# A nanobody against an Ounavirinae phage protein

The target was a phage protein from unclassified Ounavirinae, or possibly one domain of it.

Target sequence: MLSATEARLKSKAILESKYLGLQSEMQMSIDKAIENGDMTASIYGNFSSQGILHIEKVYTEAGYKVTKNSDLRGEKTITVNW

Starting nanobody, numbered sequentially along the chain: QVQLQESGGGLVQPGGSLRLSCAASGSVSKILATGWYRQPPGKQREWVATIYQFGTLEYADSVKGRFAISRDNAKNTVYLQMNDLKPEDTAVYYCNAKLADSESWGQGTQVTVSS

Predicted complex (target, then binder):
């Protein structure tokens, strides 16, 4: 029987693997912002709700302030601030 | 604070090709995505293709395999290569740039596909 701690670790690993590409895009945007001396970075696209929630959780846990919005096409902007 | 200028439209026979250009100026480093839309005569504006900040490409089903979007970062220009053109591709083509809290549109370029 898996412990709850083991189950949480396995679930976290699955979500990280599933959304590695999206997280990579956010990290590249952050890196570009840092090089420009900015304290905000954004990504934009047709993200799934689960992907948005994953990124929000990961970056909030890392200490970023995370905001999001939708445009009229339903595409999403995710913005992080530090 | 991004300005966009489209060019490259014109009259072409069915089966022909055109390349549209969208030159961006202003706060171009803030652009998150650049896209092409079109408005056929008497119809609503419809999405055609998008190139995102880090190179992901998306296309409407009606143009997949015939159109290719690309970007030249040195020239701040996004291209739409349109091949195997059909009469239903006739429209005014608009370039759009998406920023975090705004978007910009060009004034459009006419593409007419007629024999």
């Amino acid at each position: 029987m898996l412990s709850a701690t083991e189950a949480r670790l396995k679930s976290k690993a699955i979500l990280e693997s599933k959304y590695l590409g999206l997280q990579s895009e956010m990290q590249m945007s952050i890196d570009k912002a840092i090089e420009n001396g900015d304290m905000t970075a954004s990504i934009y696209g047709n993200f799934s709700s689960q992907g948005i929630l994953h990124i929000e959780k990961v970056y909030t846990e890392a200490g970023y302030k995370v905001t999001k919005n939708s445009d009229l096409r339903g595409e999403k902007t995710i913005t992080v601030n530090w | 604070q991004v300005q966009l200028q489209e060019s490259g439209g014109g009259l072409v026979q069915p089966g022909g090709s055109l390349r549209l250009s969208c030159a961006a100026s202003g706060s171009v480093s803030k652009i998150l995505a650049t896209g092409w839309y079109r408005q056929p005569p008497g119809k609503q504006r419809e999405w055609v293709a998008t190139i995102y900040q880090f190179g992901t490409l998306e296309y409407a089903d009606s143009v997949k395999g015939r159109f290719a979007i690309s970007r030249d970062n040195a020239k701040n220009t996004v291209y739409l290569q349109m091949n195997d053109l059909k009469p239903e591709d006739t429209a005014v083509y608009y370039c759009n740039a998406k920023l975090a809290d705004s978007e910009s549109w060009g004034q459009g370029t006419q593409v007419t596909v007629s024999s």

Every structure and binding outcome described here was predicted by computation, not measured.

## CDR2 beside target Glu75

Step 1 put arginine in place of the binder's Glu58, a CDR2 residue near target Glu75, and glycine in place of Ser102, which had no steady contact from CDR3. Predicted binding after these edits was stronger, and the variant became the reference. Arg58 formed a salt bridge with Glu75 and rested against target Asn46, while Gly102 stayed uninvolved. Turning repulsion into attraction probably helped, although neither edit was tested alone.

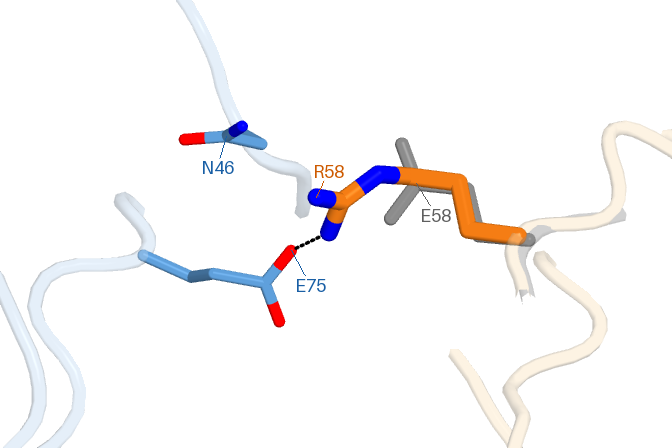
Arginine in place of Glu58 near target Asn46 and Glu75, with the old side chain gray, the new one orange and target residues blue. In every panel, a dashed line is a polar contact in that particular model; some don't hold up in repeat predictions, and the text doesn't count them.

## The strand around target Tyr44

Step 2 put proline in place of CDR1's Leu32, which lay against target Ser42 and Tyr44, and threonine in place of CDR3's Leu99, which had no steady contact. With these edits applied, predicted binding went down sharply. No reliable pose emerged, so contacts could not explain the loss.

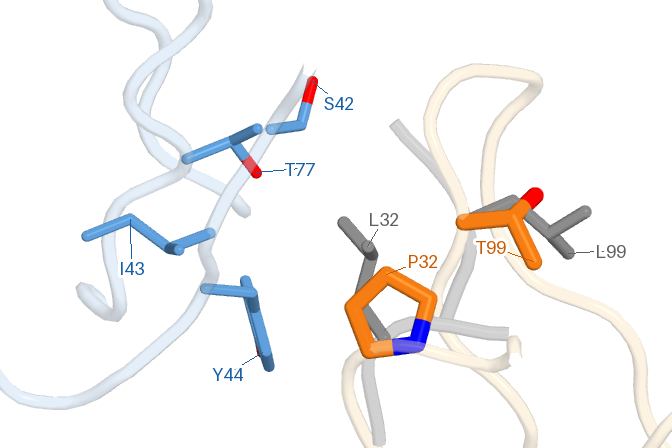
Pro32 and Thr99, overlaid on the earlier pose, with target Ser42, Ile43, Tyr44 and Thr77.

Step 3 tried phenylalanine in place of the same Leu32 and tyrosine in place of CDR3's Glu103, a salt-bridge partner of target Arg73. The variant was expected to bind far less tightly than the reference. Its placement was uncertain; the bulkier ring or the missing charge may have mattered.

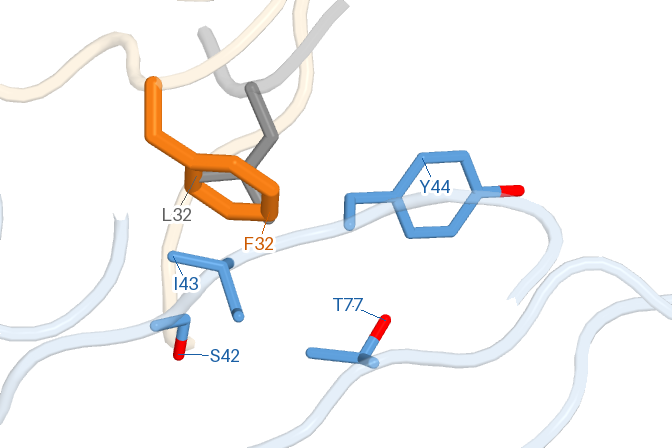
Phenylalanine in place of Leu32, with target Ser42, Ile43, Tyr44 and Thr77.

Step 4 put asparagine in place of CDR2's Tyr52, which lay against target Tyr44, Gly45 and Glu75 and hydrogen-bonded to the last. Threonine went in place of CDR3's Asn96, which grazed target Arg73. Predicted affinity was severely compromised. Asn52 only brushed Tyr44, Thr96 made no steady contact, and Glu103 lost its salt bridge. Asparagine was probably too short to cover the same surface.

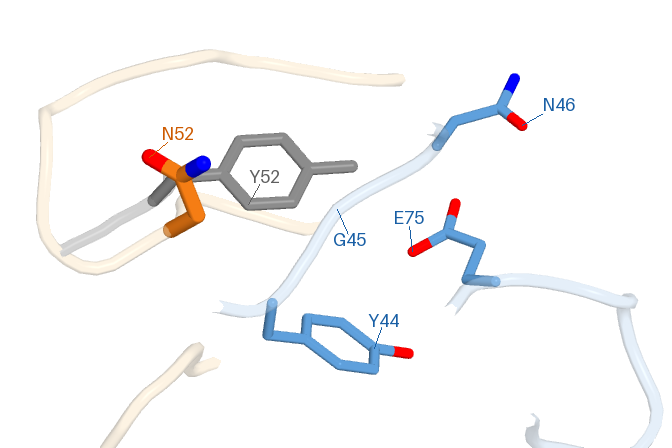
Asparagine in place of Tyr52, with target Tyr44, Gly45, Asn46 and Glu75.

Step 5 put arginine in place of CDR1's Lys30, then salt-bridged to target Asp38, and alanine in place of Leu32, on target Ser42 and Tyr44. The prediction was for far weaker binding. No dependable pose resulted. Since arginine kept the charge, lost packing at position 32 was one plausible cause.

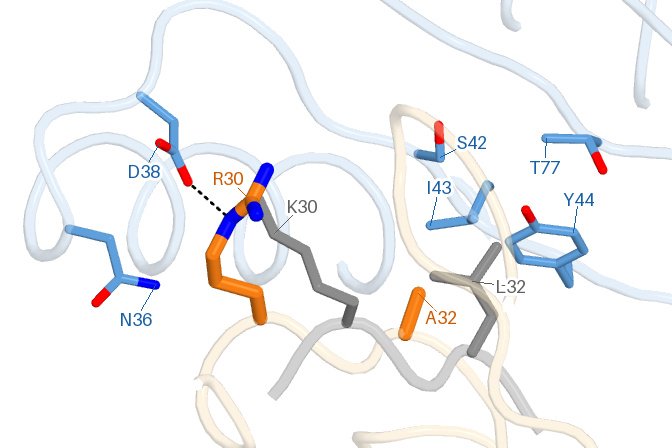
Arg30 and Ala32, with target Asp38, Ser42 and Tyr44.

## Between the target's helix and strand

Step 6 put arginine in place of Tyr52, on target Tyr44, Gly45 and Glu75, and valine in place of CDR3's Ala100, which skimmed target Ser42 and Thr77. Computed binding after these edits was weaker. Arg52 touched Gly45 and formed a salt bridge with Glu25 on the target helix, while Val100 remained peripheral. The new charge pair apparently did not repay the lost tyrosine contacts and the binder's Phe54 leaving Glu25.

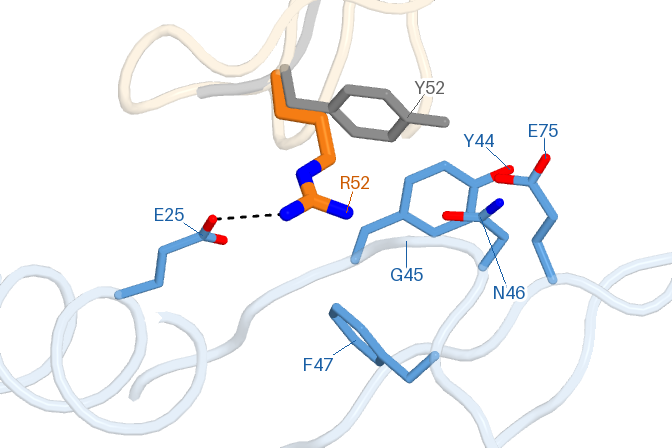
Arginine in place of Tyr52, with target Glu25, Tyr44, Gly45 and Glu75.

Step 7 put phenylalanine in place of Tyr52, removing the hydroxyl near target Glu75, and leucine in place of CDR2's Phe54, which covered target Glu25, Met28 and Ser29. Modelled binding fell steeply. The binder found no convincing position, leaving open which edit was responsible.

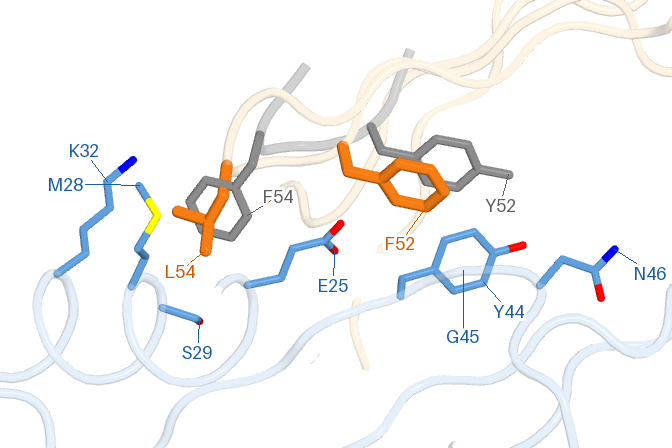
Phe52 and Leu54, with target Glu25, Met28, Ser29 and Tyr44.

Step 8 put glycine in place of Phe54, on the target helix, and histidine in place of Arg58, which contacted target Asn46 and Glu75. This variant was expected to bind much less tightly than the reference. Its pose was unreliable, perhaps because glycine left the helix uncovered and histidine is shorter and usually uncharged.

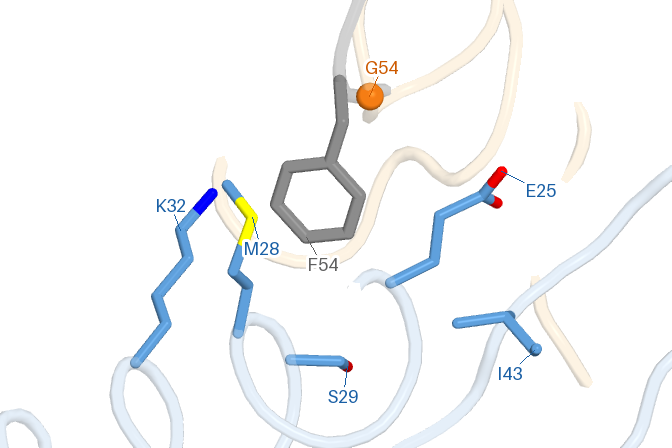
Glycine in place of Phe54, with target Glu25, Met28 and Ser29.

Step 9 combined histidine in place of Tyr52, on the target strand, with leucine in place of Phe54, on the helix. Predicted affinity was heavily compromised. The complex could not be placed with confidence; both smaller side chains may have offered too little surface.

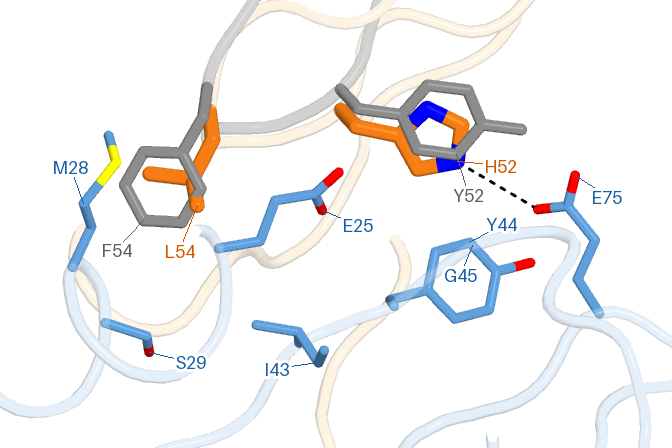
His52 and Leu54, with target Glu25, Met28, Tyr44 and Glu75.

Step 10 paired methionine in place of Leu32, on target Ser42 and Tyr44, with leucine in place of the helix-facing Phe54. Here the computed verdict was far weaker binding. No clear pose appeared even though both positions remained hydrophobic, suggesting that shape mattered too.

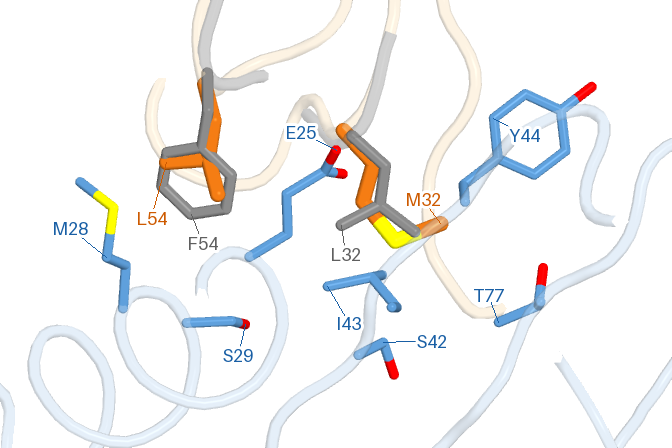
Met32 and Leu54, with target Met28, Ser29, Ser42 and Tyr44.

Step 11 put lysine in place of Tyr52, on target Tyr44, Gly45 and Glu75, and proline in place of Ala100, near target Ser42 and Thr77. Predicted binding after these edits was stronger, making this the reference. Lys52 formed a salt bridge with target Glu25 and a hydrogen bond to the Tyr44 backbone. Pro100 settled against Ser42 and the binder's Gln53 bonded to that residue's backbone, though Arg58 left target Asn46. Arginine at 52 had also reached Glu25, so the backbone bonds or the proline more likely made the difference.

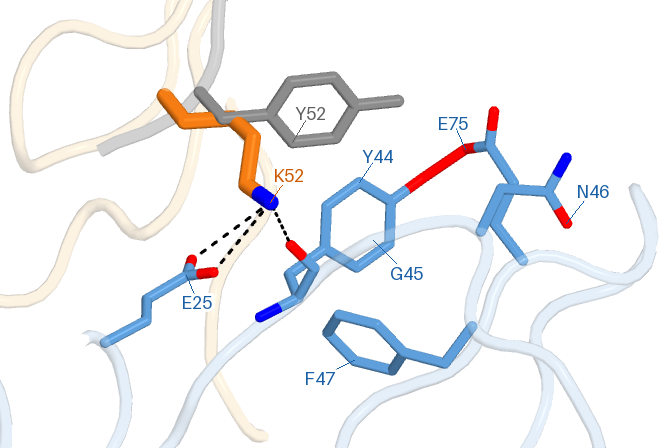
Lysine in place of Tyr52, with target Glu25, Tyr44, Gly45 and Glu75.

Step 12 put leucine in place of the binder's Ser29, a CDR1 residue with a backbone hydrogen bond to target Lys32, and tyrosine in place of Phe54, on target Glu25, Met28 and Ser29. With these edits, predicted binding dropped greatly. No trustworthy pose showed whether the larger CDR1 side chain or the added hydroxyl was responsible.

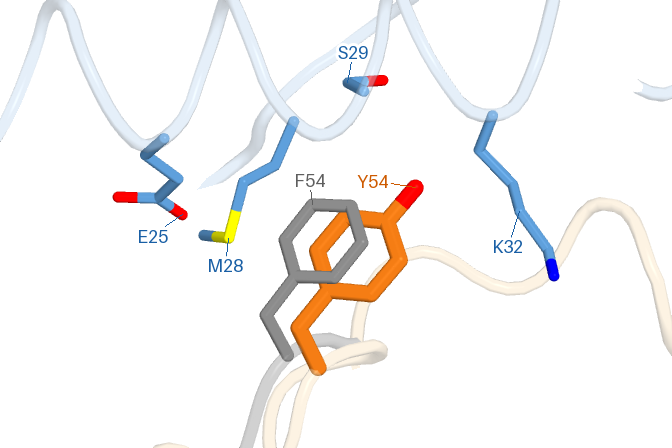
Tyrosine in place of Phe54, with target Glu25, Met28, Ser29 and Lys32.

## The loops around target Asp38 and Ser42

Step 13 put leucine in place of Lys30, by then without a steady contact, and proline in place of Leu32, on target Ser42 and Tyr44. The variant was expected to bind far more tightly than the reference, and replaced it. Leu30 lay against target Asp38, and Pro32 spanned Ser42, Ile43 and Tyr44. The binder's Ser29 traded its bond with target Lys32 for one with Asp38, and Gln53 gained a bond to target Ser29. Proline's rigid ring may have seated CDR1 along the strand, but step 2 suggested that any benefit depended on the accompanying residues.

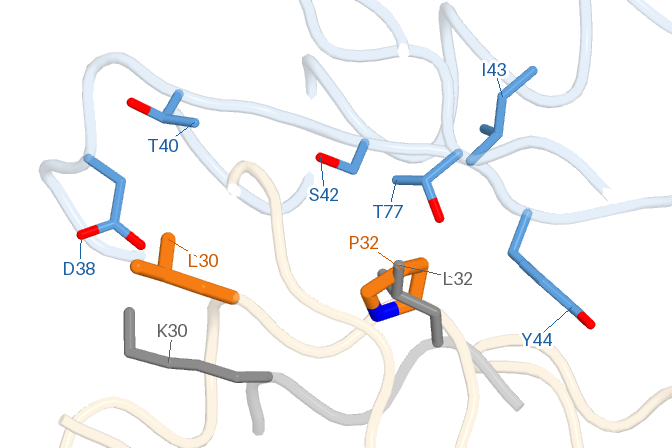
Leu30 and Pro32, with target Asp38, Ser42, Ile43 and Tyr44.

Step 14 put tyrosine in place of Leu30, on target Asp38, and asparagine in place of Pro100, which now rested on target Thr40 and Thr79 and made a backbone hydrogen bond with Asn69. Predicted affinity was badly compromised. Tyr30 bonded to target Ser29, and Asn100 to Thr40, Ser42 and Thr79. Polar groups give up water to form such bonds, so these may not have repaid the lost leucine and proline packing.

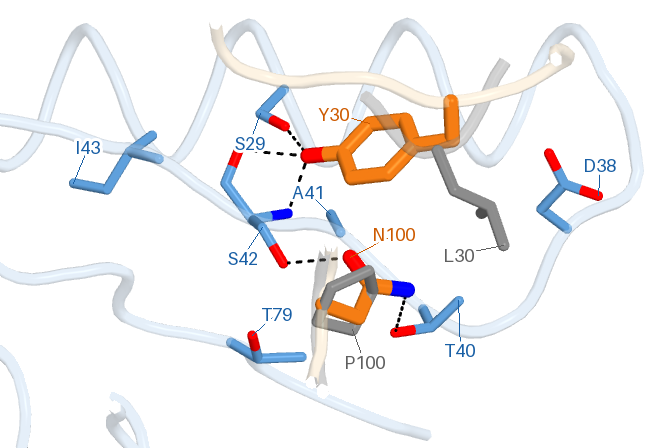
Tyr30 and Asn100, with target Ser29, Asp38, Thr40, Ser42 and Thr79.

Step 15 put methionine in place of Phe54, now on target Met28, Ser29 and Lys32, and asparagine in place of Leu99, which brushed target Asn69 and Thr77. The prediction was for much weaker binding. The pose was uncertain; a flexible chain may have been a poor substitute for the flat ring.

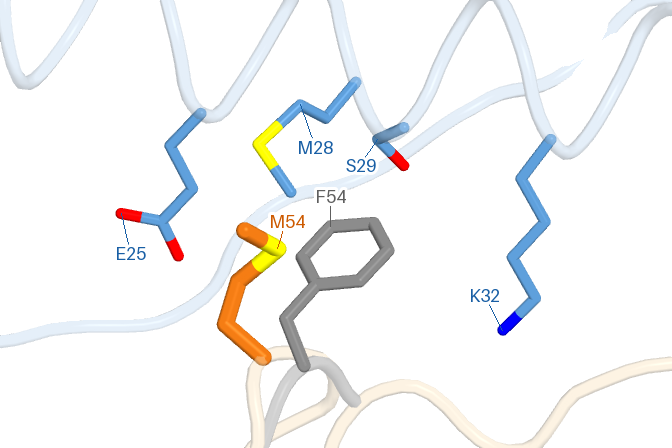
Met54, overlaid on the earlier pose, with target Met28, Ser29 and Lys32.

Step 16 put leucine in place of Pro32, on target Ser42, Ile43 and Tyr44, and asparagine in place of Pro100, on target Thr40 and Thr79. Computed binding after these edits was far weaker. Leu32 missed Ile43 and Asn100 made only glancing contacts. The binder's Ser29 and Leu30 left target Asp38, and Gln53 lost its bond to target Ser29, suggesting that the loops had shifted.

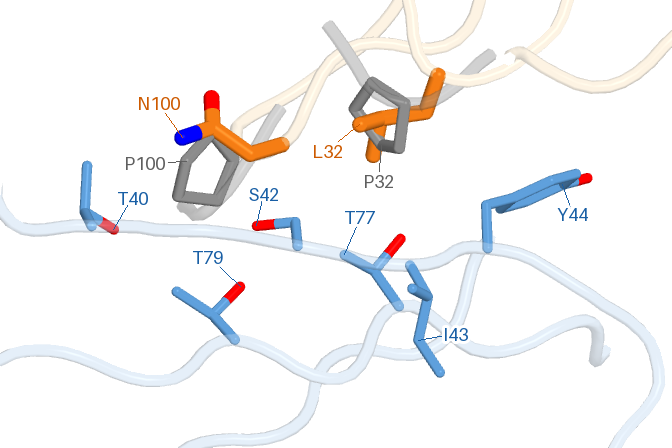
Leu32 and Asn100, with target Thr40, Ser42, Ile43, Tyr44 and Thr79.

Step 17 put glycine in place of CDR1's Ile31, which grazed target Lys32, and leucine in place of Phe54, on target Met28, Ser29 and Lys32. Modelled binding went down steeply. As with every replacement of Phe54, no credible pose emerged, though glycine could also have loosened CDR1.

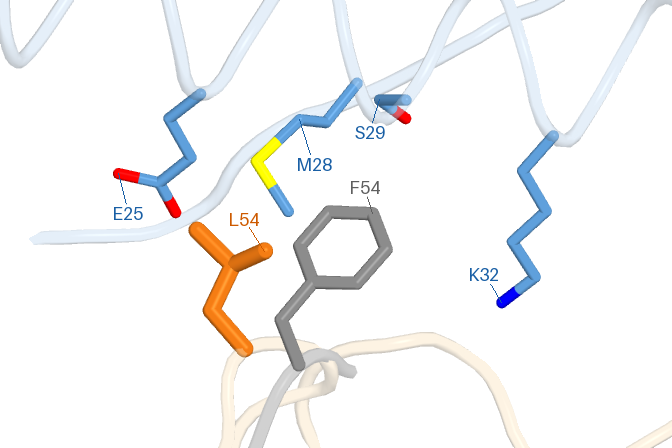
Leu54, overlaid on the earlier pose, with target Met28, Ser29 and Lys32.

Step 18 put leucine in place of both the binder's Ser29, hydrogen-bonded to target Asp38, and Arg58, salt-bridged to target Glu75 but near the like-charged Arg73. The variant was expected to bind far less tightly than the reference. Leu29 only skimmed target Lys32, and Leu58 had no steady partner. Leu30 moved from Asp38 to target Lys32 and Asn36, and Pro32 left Tyr44. Losing two polar anchors probably let the binder slip.

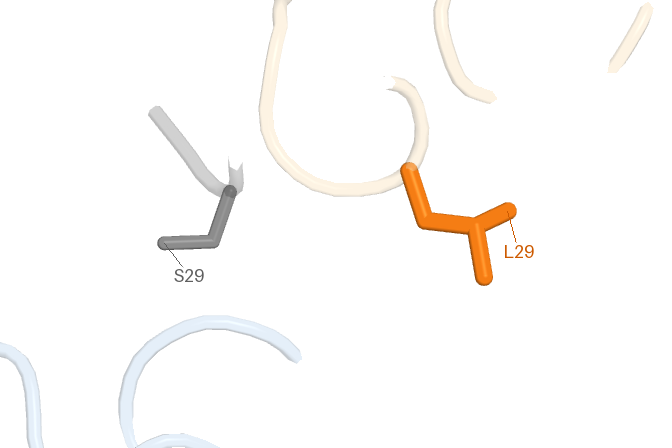
Leucine in place of the binder's Ser29, with the earlier binder overlaid on the new pose and no target residue close enough to draw.

Step 19 put leucine in place of Pro32, on target Ser42, Ile43 and Tyr44, and serine in place of Gly102, which brushed target Asn69. Predicted affinity was strongly compromised. Ser102 made no steady contact, and although Glu103 paired with target Arg73, Leu32 again missed Ile43 and CDR1 again left Asp38. The resemblance to step 16 pointed to Pro32 as a support for the whole loop.

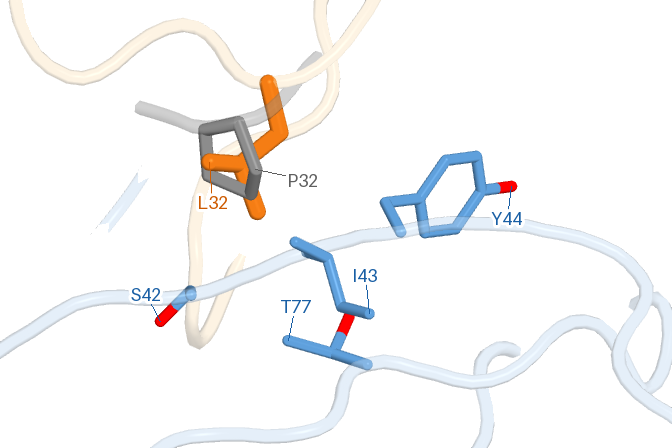
Leucine in place of Pro32, with target Ser42, Ile43, Tyr44 and Thr77.

## The whole interface

The best design came from step 13, with a confidently modelled interface and far stronger predicted binding than the start. It carried Leu30, Pro32, Lys52, Arg58, Pro100 and Gly102.

Final sequence: QVQLQESGGGLVQPGGSLRLSCAASGSVSLIPATGWYRQPPGKQREWVATIKQFGTLRYADSVKGRFAISRDNAKNTVYLQMNDLKPEDTAVYYCNAKLPDGESWGQGTQVTVSS

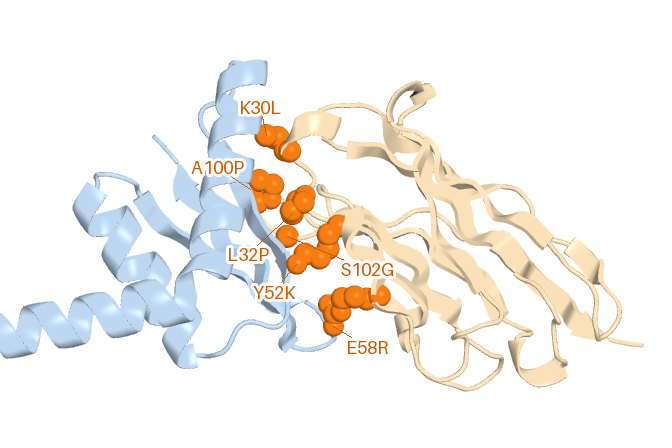
The final complex, with the target pale blue, the binder pale orange and side chains differing from the start as orange spheres.

Because edits came in pairs, individual preferences remained inferences. In CDR1, the predictions favored a small hydrogen-bonding serine at 29 and leucine at 30, both beside target Asp38, with proline at 32 along target Ser42 to Tyr44. In CDR2, they favored lysine at 52 linking target Glu25 to the Tyr44 backbone, glutamine at 53 bonding to helix and strand, phenylalanine at 54 on the helix, and arginine at 58 facing target Glu75.

In CDR3, the favored design had proline at 100 against target Thr40 and Thr79, and the untested Lys98 paired with target Asp71. The framework's aromatic Tyr37, Trp47 and Trp105, also unedited, covered target Leu72 and Arg73.

The predictions argued against replacing Phe54, even conservatively, against leucine at 29, and against giving up Arg58 or either proline once the loops were seated. Added hydrogen bonds or salt bridges did not by themselves ensure stronger predicted binding.